Engineer: The target is an ArnR1-like winged helix-turn-helix domain-containing protein from Methanosarcinaceae.

Target sequence: MKPFQKRSRLEIIRDILKVIRESNNSISPTKLQRFSNLSFQMFEEYVKDLEKKGLIEAKPYKEKRKIYSLTDKGRTFLDKYQDFVNFLADFGL

Starting nanobody, numbered sequentially: EVQLVESGGGLVQAGGSLRLSCAASGRLNDFMEVGWFRQAPGKERTFVARIIWILNYTYYADSVKGRFTISRDNAKNTVYLQMNSLKPEDTAIYYCAAEEVSPDDDDDRYWGQGTQVTVSS

The two are predicted to dock like this:
């Protein structure tokens, strides 16, 4: 068994939201899962929770497909997360 | 209209090292993922390593973990594959591949021409 470096729950959320934002706020579930580096089970759990919390939304895309986009709340979360990371960096953390 | 050009292949003795380069003619920040694949004679093309560009996370096939390192240089629009402790079974044509940002799931991955790596016993 080789060790992988695990991400915290908040780091996973940050990564999902960042991938959506950097995909021009429009990405398929398959690509979002792959680029966020999540197993299918973890991906389904996280996006279900993020939709429920109103951080992301599913939109129809072409026939019977969907894409994910950030809501205003999701963009605000990501911005505040980056502000906090920058704040810590100011103290060498 | 992105072109990927691999370089750095060659002949090396087992235990040796090579560094492959993948230079892109387009803007690499338009891609979400860049990776390396390889194809040994008579075999299917298999995954070697990938980097998720925006997150700078890297992934490796089990057969190369601890020996190979993928990295990027944004200023040079280039992705590297450092290959250490090379074995004869690493002999293959190595291909660079990149996938654009797109909401479609279409297979729009761009491929380079490949560079030969030969590891002698």
């Amino acid at each position: 068994m080789k060790p992988f470096q695990k991400r915290s729950r908040l780091e996973i959320i940050r990564d999902i939201l960042k991938v959506i934002r950097e995909s021009n706020n429009s990405i398929s579930p398959t690509k979002l899962q792959r680029f966020s580096n999540l197993s299918f089970q973890m991906f389904e759990e996280y996006v279900k929770d993020l939709e429920k919390k109103g951080l992301i939304e599913a939109k129809p895309y072409k026939e019977k497909r969907k894409i994910y986009s950030l809501t205003d709340k999701g963009r605000t979360f990501l911005d505040k997360y980056q502000d906090f990371v920058n704040f810590l960096a100011d103290f060498g953390l | 209209e992105v072109q990927l050009v691999e370089s750095g292949g060659g002949l090396v003795q087992a235990g040796g090292s090579l560094r492959l380069s993948c230079a892109a003619s387009g803007r690499l920040n338009d891609f979400m993922e860049v990776g390396w694949f390889r194809q040994a004679p008579g075999k299917e093309r298999t995954f070697v390593a990938r980097i998720i560009w925006i997150l700078n996370y890297t992934y490796y096939a089990d057969s190369v973990k601890g020996r190979f390192t993928i990295s990027r240089d944004n200023a040079k629009n280039t992705v590297y594959l450092q290959m250490n402790s090379l074995k004869p079974e690493d002999t293959a044509i190595y291909y660079c591949a990149a996938e654009e940002v797109s909401p479609d799931d279409d297979d729009d991955r761009y491929w380079g021409q490949g560079t030969q790596v030969t590891v002698s016993s």

Analyst: All structures and binding effects here are computed rather than measured.

Engineer: The first round changes the binder's methionine 32 to tyrosine, in CDR1. What is the predicted binding consequence?

Analyst: Improvement. Methionine touches only target Phe35, while tyrosine also reaches Ser23, Ile27 and Lys31. The broad ring probably covers more surface, outweighing a lost salt bridge between binder Asp108 and target Lys31. This becomes the incumbent.

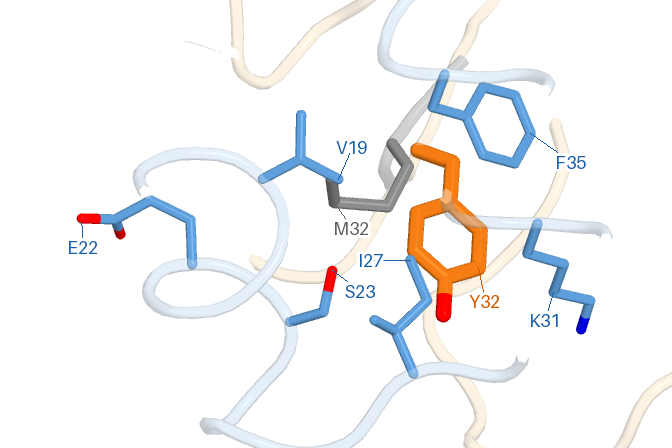
Methionine 32 to tyrosine near target Ser23, Ile27, Lys31 and Phe35, with the old side chain gray, the new one orange and target residues blue. Dashes in these pictures mark polar contacts in a single prediction; a bond that most other predictions lack is treated as absent in the text.

Engineer: Next come glutamate 33 to leucine in CDR1 and, in CDR3, glutamate 99 to aspartate, glutamate 100 to lysine and valine 101 to methionine. Where does that stand against the incumbent?

Analyst: Ahead in predicted binding, so all four carry forward. Leu33 trades a salt bridge with target Arg34 for packing against it, and Asp99 keeps the bridges to target Lys31 and Arg34. Lys100 adds a backbone hydrogen bond to Lys31. Met101 extends beyond valine's contact with target Ser23 to Val19, Glu22, Ile27 and Phe35. More nonpolar contact plausibly helps, but the credit is shared.

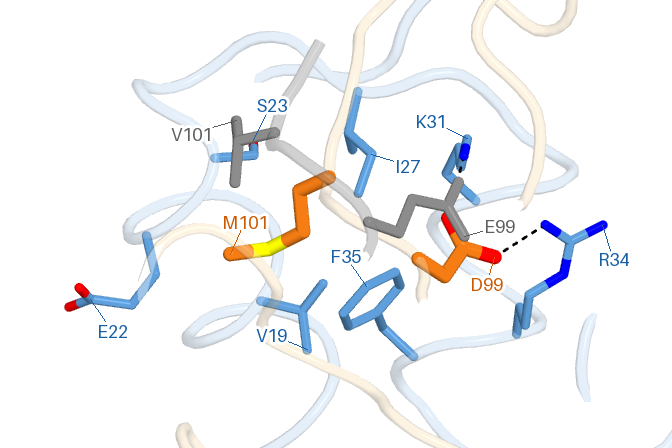
Valine 101 to methionine and glutamate 99 to aspartate, with target Val19, Ser23, Lys31, Arg34 and Phe35.

Engineer: How does threonine 58 to isoleucine, in CDR2, change affinity?

Analyst: It is predicted to lower it sharply. Threonine rests against target Met1 and forms backbone hydrogen bonds with Lys2 and Phe4, whereas isoleucine only grazes Lys2. The bulkier side chain may disturb that backbone pairing. The incumbent stays.

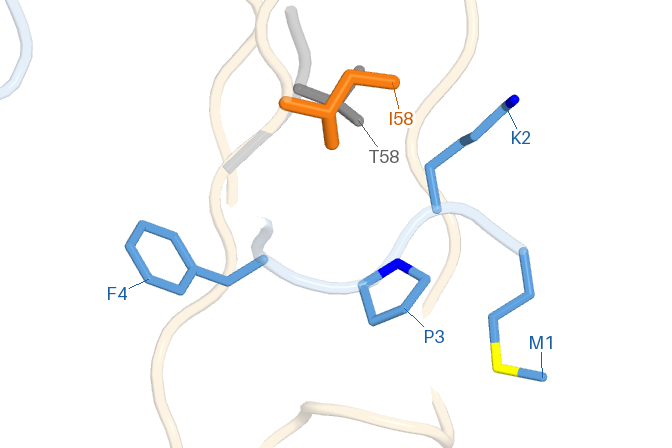
Threonine 58 to isoleucine beside target Met1, Lys2 and Phe4.

Engineer: What is the verdict on leucine 33 to alanine with arginine 50 to glycine, in CDR2?

Analyst: A steep predicted decline, with no reliable bound arrangement. In the incumbent, Leu33 lies against target Arg34 and Phe35, and Arg50 hydrogen-bonds to target Asn37. Trimming both probably removes that support.

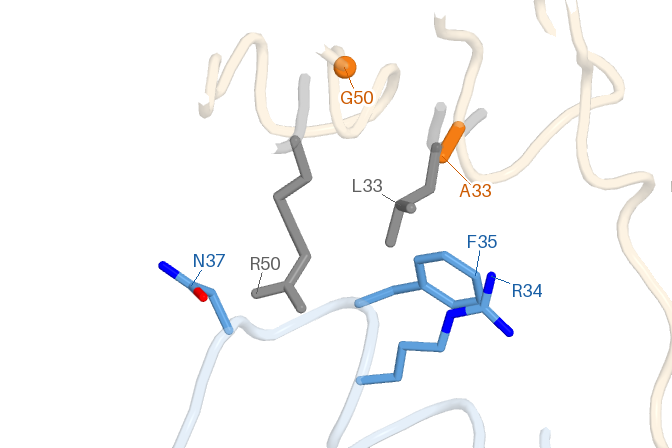
Leucine 33 to alanine and arginine 50 to glycine, with target Arg34, Phe35 and Asn37.

Engineer: Where do leucine 33 to glutamate, asparagine 56 to aspartate, lysine 100 to glutamate and serine 102 to glycine leave us?

Analyst: Behind the incumbent in predicted binding. Glu33 keeps target Phe35 but loses Arg34, while Asp56 in CDR2 preserves the contacts with target Met1 and Lys2. Glu100 loses its backbone bond to target Lys31, and Gly102 bonds to Lys31 instead of Ser28. Binder Asp99 also loses its bridge to Lys31, so extra acids are no automatic match for this basic patch.

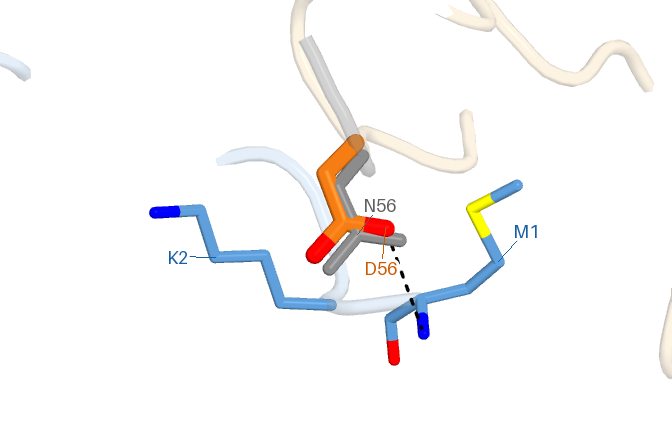
Asparagine 56 to aspartate beside target Met1 and Lys2.

Engineer: What does isoleucine 54 to leucine, in CDR2, do to affinity?

Analyst: It probably raises it, according to the prediction. Both residues touch target Val19 and Glu22, but leucine replaces a backbone hydrogen bond to Lys18 with packing. Branching farther from the backbone may fit this helix better. Binder Tyr57 also gains a hydrogen bond to target Asp15. Leu54 is kept.

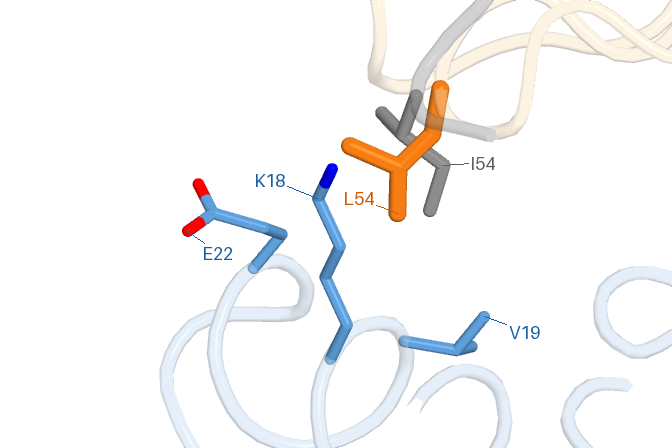
Isoleucine 54 to leucine against target Lys18, Val19 and Glu22.

Engineer: A verdict on serine 102 to glycine with aspartate 108 to tyrosine, both in CDR3?

Analyst: Improvement, as modelled. Glycine gives up serine's packing against target Lys31 but retains the backbone hydrogen bond with Ser28. Asp108 only brushes Lys31, whereas tyrosine lies against target Arg34, a good partner for an aromatic ring. Neither edit is isolated, and both join the incumbent.

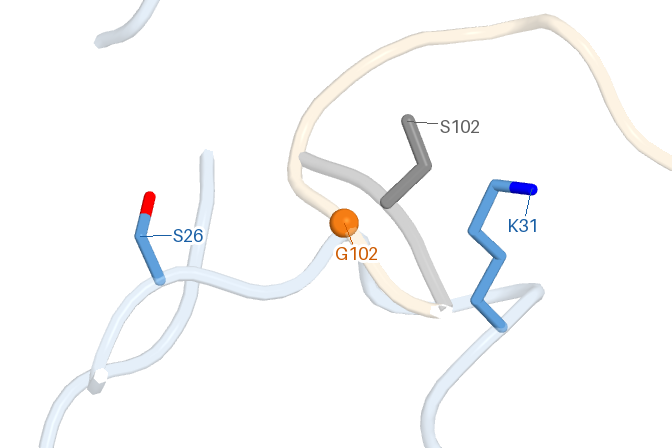
Serine 102 to glycine near target Ser26 and Lys31.

Engineer: How do leucine 55 to asparagine, tyrosine 57 to phenylalanine and threonine 58 to serine in CDR2, plus aspartate 104 to threonine in CDR3, compare with the incumbent?

Analyst: They fall behind in predicted binding. Polar Asn55 loses leucine's contacts with target Asp15, Val19 and Ser36. Phe57 lacks the hydroxyl to bond with Asp15, and Ser58 remains marginal. Thr104 gains a backbone bond to target Ser28 but loses the Tyr61 hydrogen bond and Lys62 salt bridge. Any of these losses could contribute.

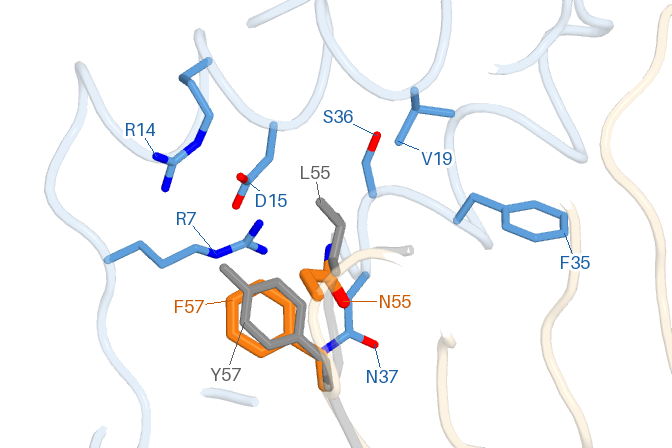
Tyrosine 57 to phenylalanine and leucine 55 to asparagine, with target Arg7, Asp15, Val19, Ser36 and Asn37.

Engineer: How does glycine 102 to tyrosine alone affect affinity?

Analyst: It is expected to lower it. The backbone bond with target Ser28 disappears, and the ring scarcely reaches Lys31. Binder Asp106 also loses its bridge to Lys31. A bulky residue probably shifts the loop, so glycine stays.

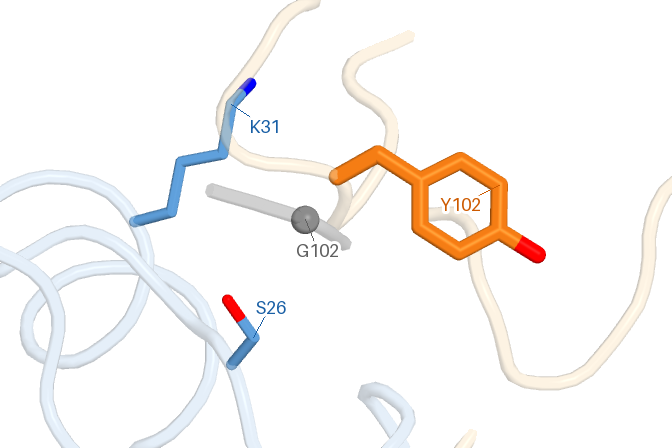
Glycine 102 to tyrosine near target Ser26 and Lys31.

Engineer: Your verdict on tryptophan 53 to phenylalanine with tyrosine 57 to methionine, in CDR2?

Analyst: A predicted improvement, and both are adopted. Position 53 has no consistent target contact either way. Met57 keeps target Arg7 and Asn37 but loses Phe4 and the hydrogen bond to Asp15. The contacts don't explain this gain.

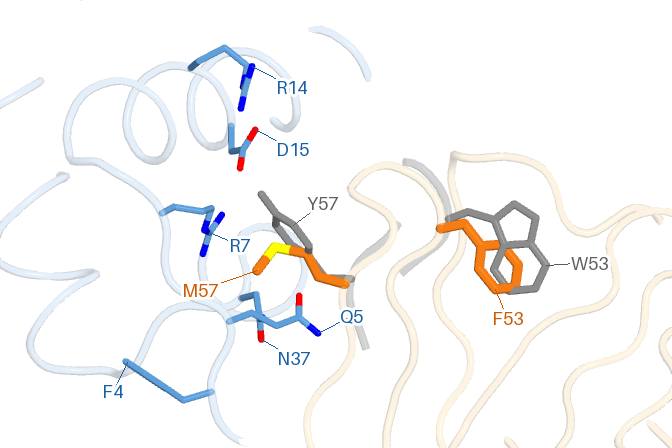
Tyrosine 57 to methionine and tryptophan 53 to phenylalanine, with target Phe4, Arg7, Asp15 and Asn37.

Engineer: Where does a variant with leucine 33 to tryptophan, leucine 55 to tyrosine, glycine 102 to tryptophan and aspartate 104 to tryptophan stand?

Analyst: Far behind in predicted binding, with no trustworthy placement on the target. Large rings replace both contacting leucines, the glycine paired with target Ser28 and the acid bridging to target Lys62. Crowding is plausible, though its source is unresolved.

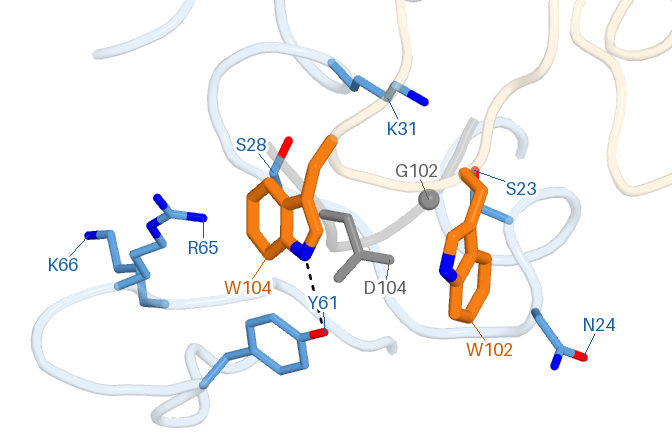
Aspartate 104 to tryptophan and glycine 102 to tryptophan, with target Ser28, Lys31, Tyr61 and Arg65.

Engineer: Within CDR3, what do glycine 102 to asparagine, aspartate 104 to serine, aspartate 106 to glutamate and tyrosine 108 to tryptophan do to affinity?

Analyst: They lower it in the prediction. Asn102 loses the backbone bond with target Ser28. Ser104 only skims target Tyr61 and cannot form the Lys62 salt bridge. Glu106 exchanges its bridge to target Lys31 for a backbone bond, while Trp108 still meets target Arg34. The loop's polar attachments seem weakened overall.

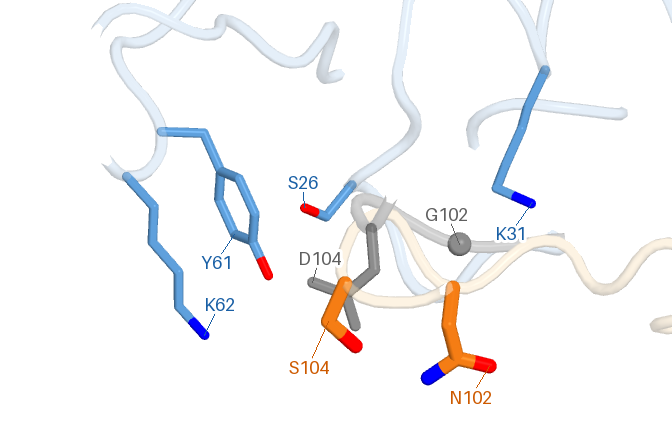
Aspartate 104 to serine and glycine 102 to asparagine, with target Lys31, Tyr61 and Lys62.

Engineer: Briefly, what follows from leucine 33 to alanine, leucine 55 to asparagine, methionine 57 to tyrosine and aspartate 107 to proline?

Analyst: A large predicted decline, without a dependable bound structure. Both leucines lose nonpolar bulk, and position 57 regains its earlier ring. Proline in CDR3 removes the charge that bridges to target Lys31 and Arg34 and may also constrain the loop. No single edit can be blamed.

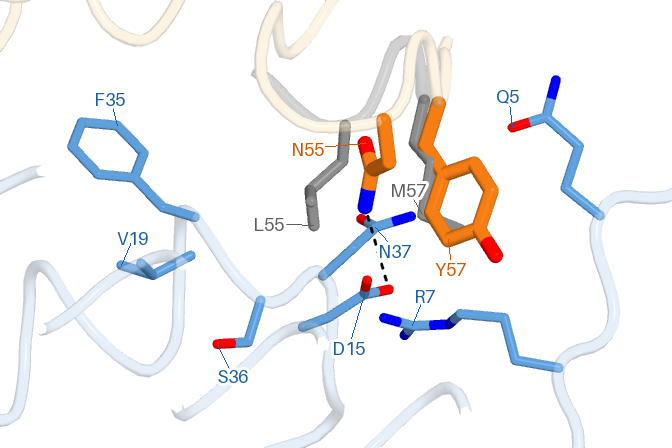
Methionine 57 to tyrosine and leucine 55 to asparagine, with target Arg7, Asp15, Ser36 and Asn37.

Engineer: Where does leucine 33 to glutamate with aspartate 99 to glutamate stand?

Analyst: Far behind the incumbent in predicted binding. Both restored glutamates bridge to target Arg34 and touch Phe35, but binder residues 99 and 106 lose their bridges to target Lys31. Leucine beside the shorter acid seems to suit this patch better than glutamates sharing one arginine.

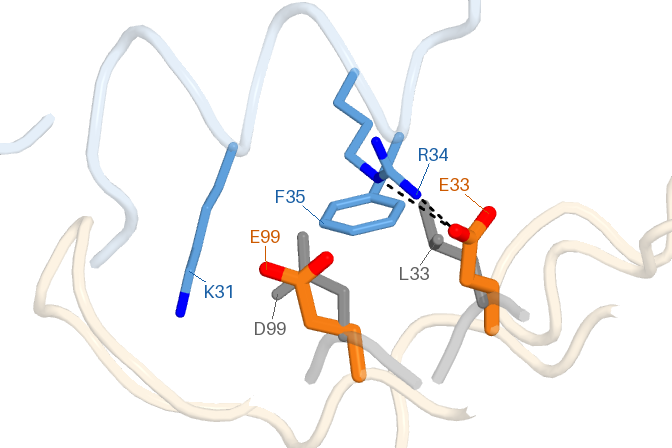
Aspartate 99 to glutamate and leucine 33 to glutamate, with target Lys31, Arg34 and Phe35.

Engineer: How does phenylalanine 31 to histidine, in CDR1, change affinity?

Analyst: It is predicted to leave it about unchanged. Packing against target Glu22 gives way to a hydrogen bond with that residue's backbone, apparently an even trade. Phe31 stays.

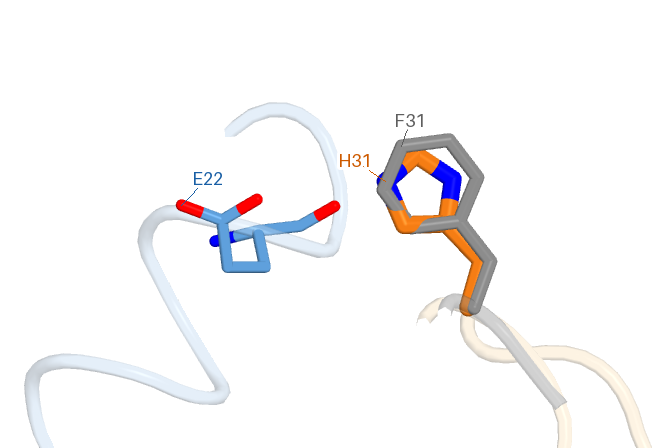
Phenylalanine 31 to histidine beside target Glu22.

Engineer: And the verdict on arginine 50 to glutamate, leucine 54 to tyrosine, leucine 55 to isoleucine and tyrosine 59 to isoleucine, all in CDR2?

Analyst: A severe predicted decline, with the binding geometry left uncertain. Arg50 sits against the like-charged target Arg34, so an acid might seem attractive, and Tyr59 hardly meets target Asn37. But the variant also reshapes both leucines along the target helix spanning Asp15 to Glu22, which could outweigh any electrostatic benefit.

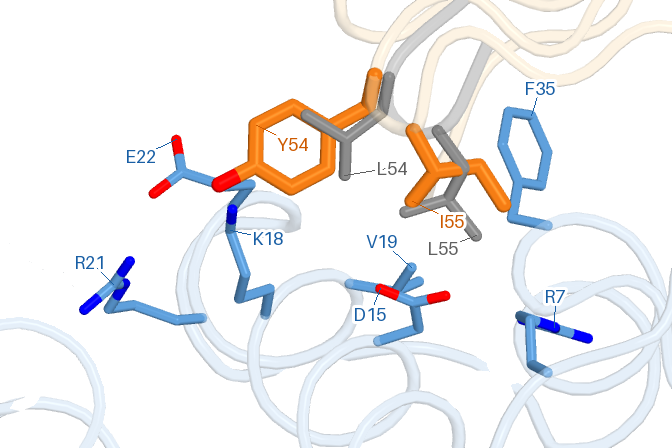
Leucine 54 to tyrosine and leucine 55 to isoleucine, with target Asp15, Lys18, Val19 and Glu22.

Engineer: Which design is best overall?

Analyst: The incumbent from round ten, predicted to bind far better than the start, with a confidently modelled interface. It carries Tyr32, Leu33, Phe53, Leu54, Met57, Asp99, Lys100, Met101, Gly102 and Tyr108, although Tyr32 no longer shows its early contacts.

Final sequence: EVQLVESGGGLVQAGGSLRLSCAASGRLNDFYLVGWFRQAPGKERTFVARIIFLLNMTYYADSVKGRFTISRDNAKNTVYLQMNSLKPEDTAIYYCAADKMGPDDDDYRYWGQGTQVTVSS

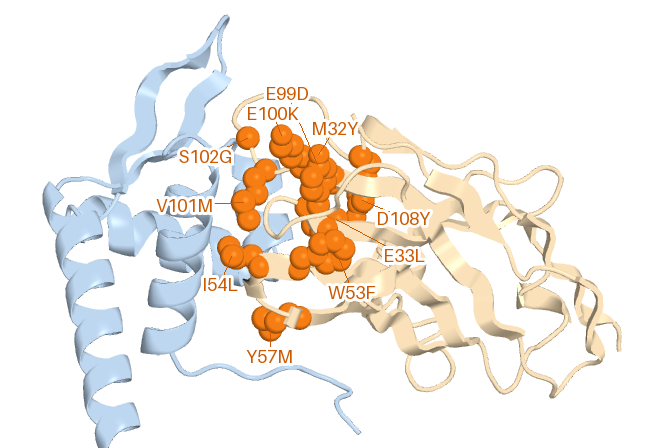
The final complex, with the target pale blue, the binder pale orange and side chains that differ from the start as orange spheres.

Engineer: So what does this target want from a binder?

Analyst: The predictions favor nonpolar side chains over its helices: binder Leu33, Ile52 and Met101 around target Phe35, Leu54 against target Lys18, Val19 and Glu22, and Leu55 beside target Asp15 and Ser36. Binder Met57 meets target Arg7 and Asn37.

For the basic residues they favor CDR3 aspartates, with 99, 106 and 107 around target Lys31 and Arg34, 104 at Tyr61 and Lys62, and 105 at Arg65. Binder Tyr108 adds a ring against Arg34, and a small residue at 102 allows backbone pairing with target Ser28.

They disfavor isoleucine at binder position 58, tyrosine at 102 and paired glutamates at 33 and 99. Variants replacing Leu33, Leu55 or Asp104 also fare worse, though always alongside other edits, so those warnings are less certain.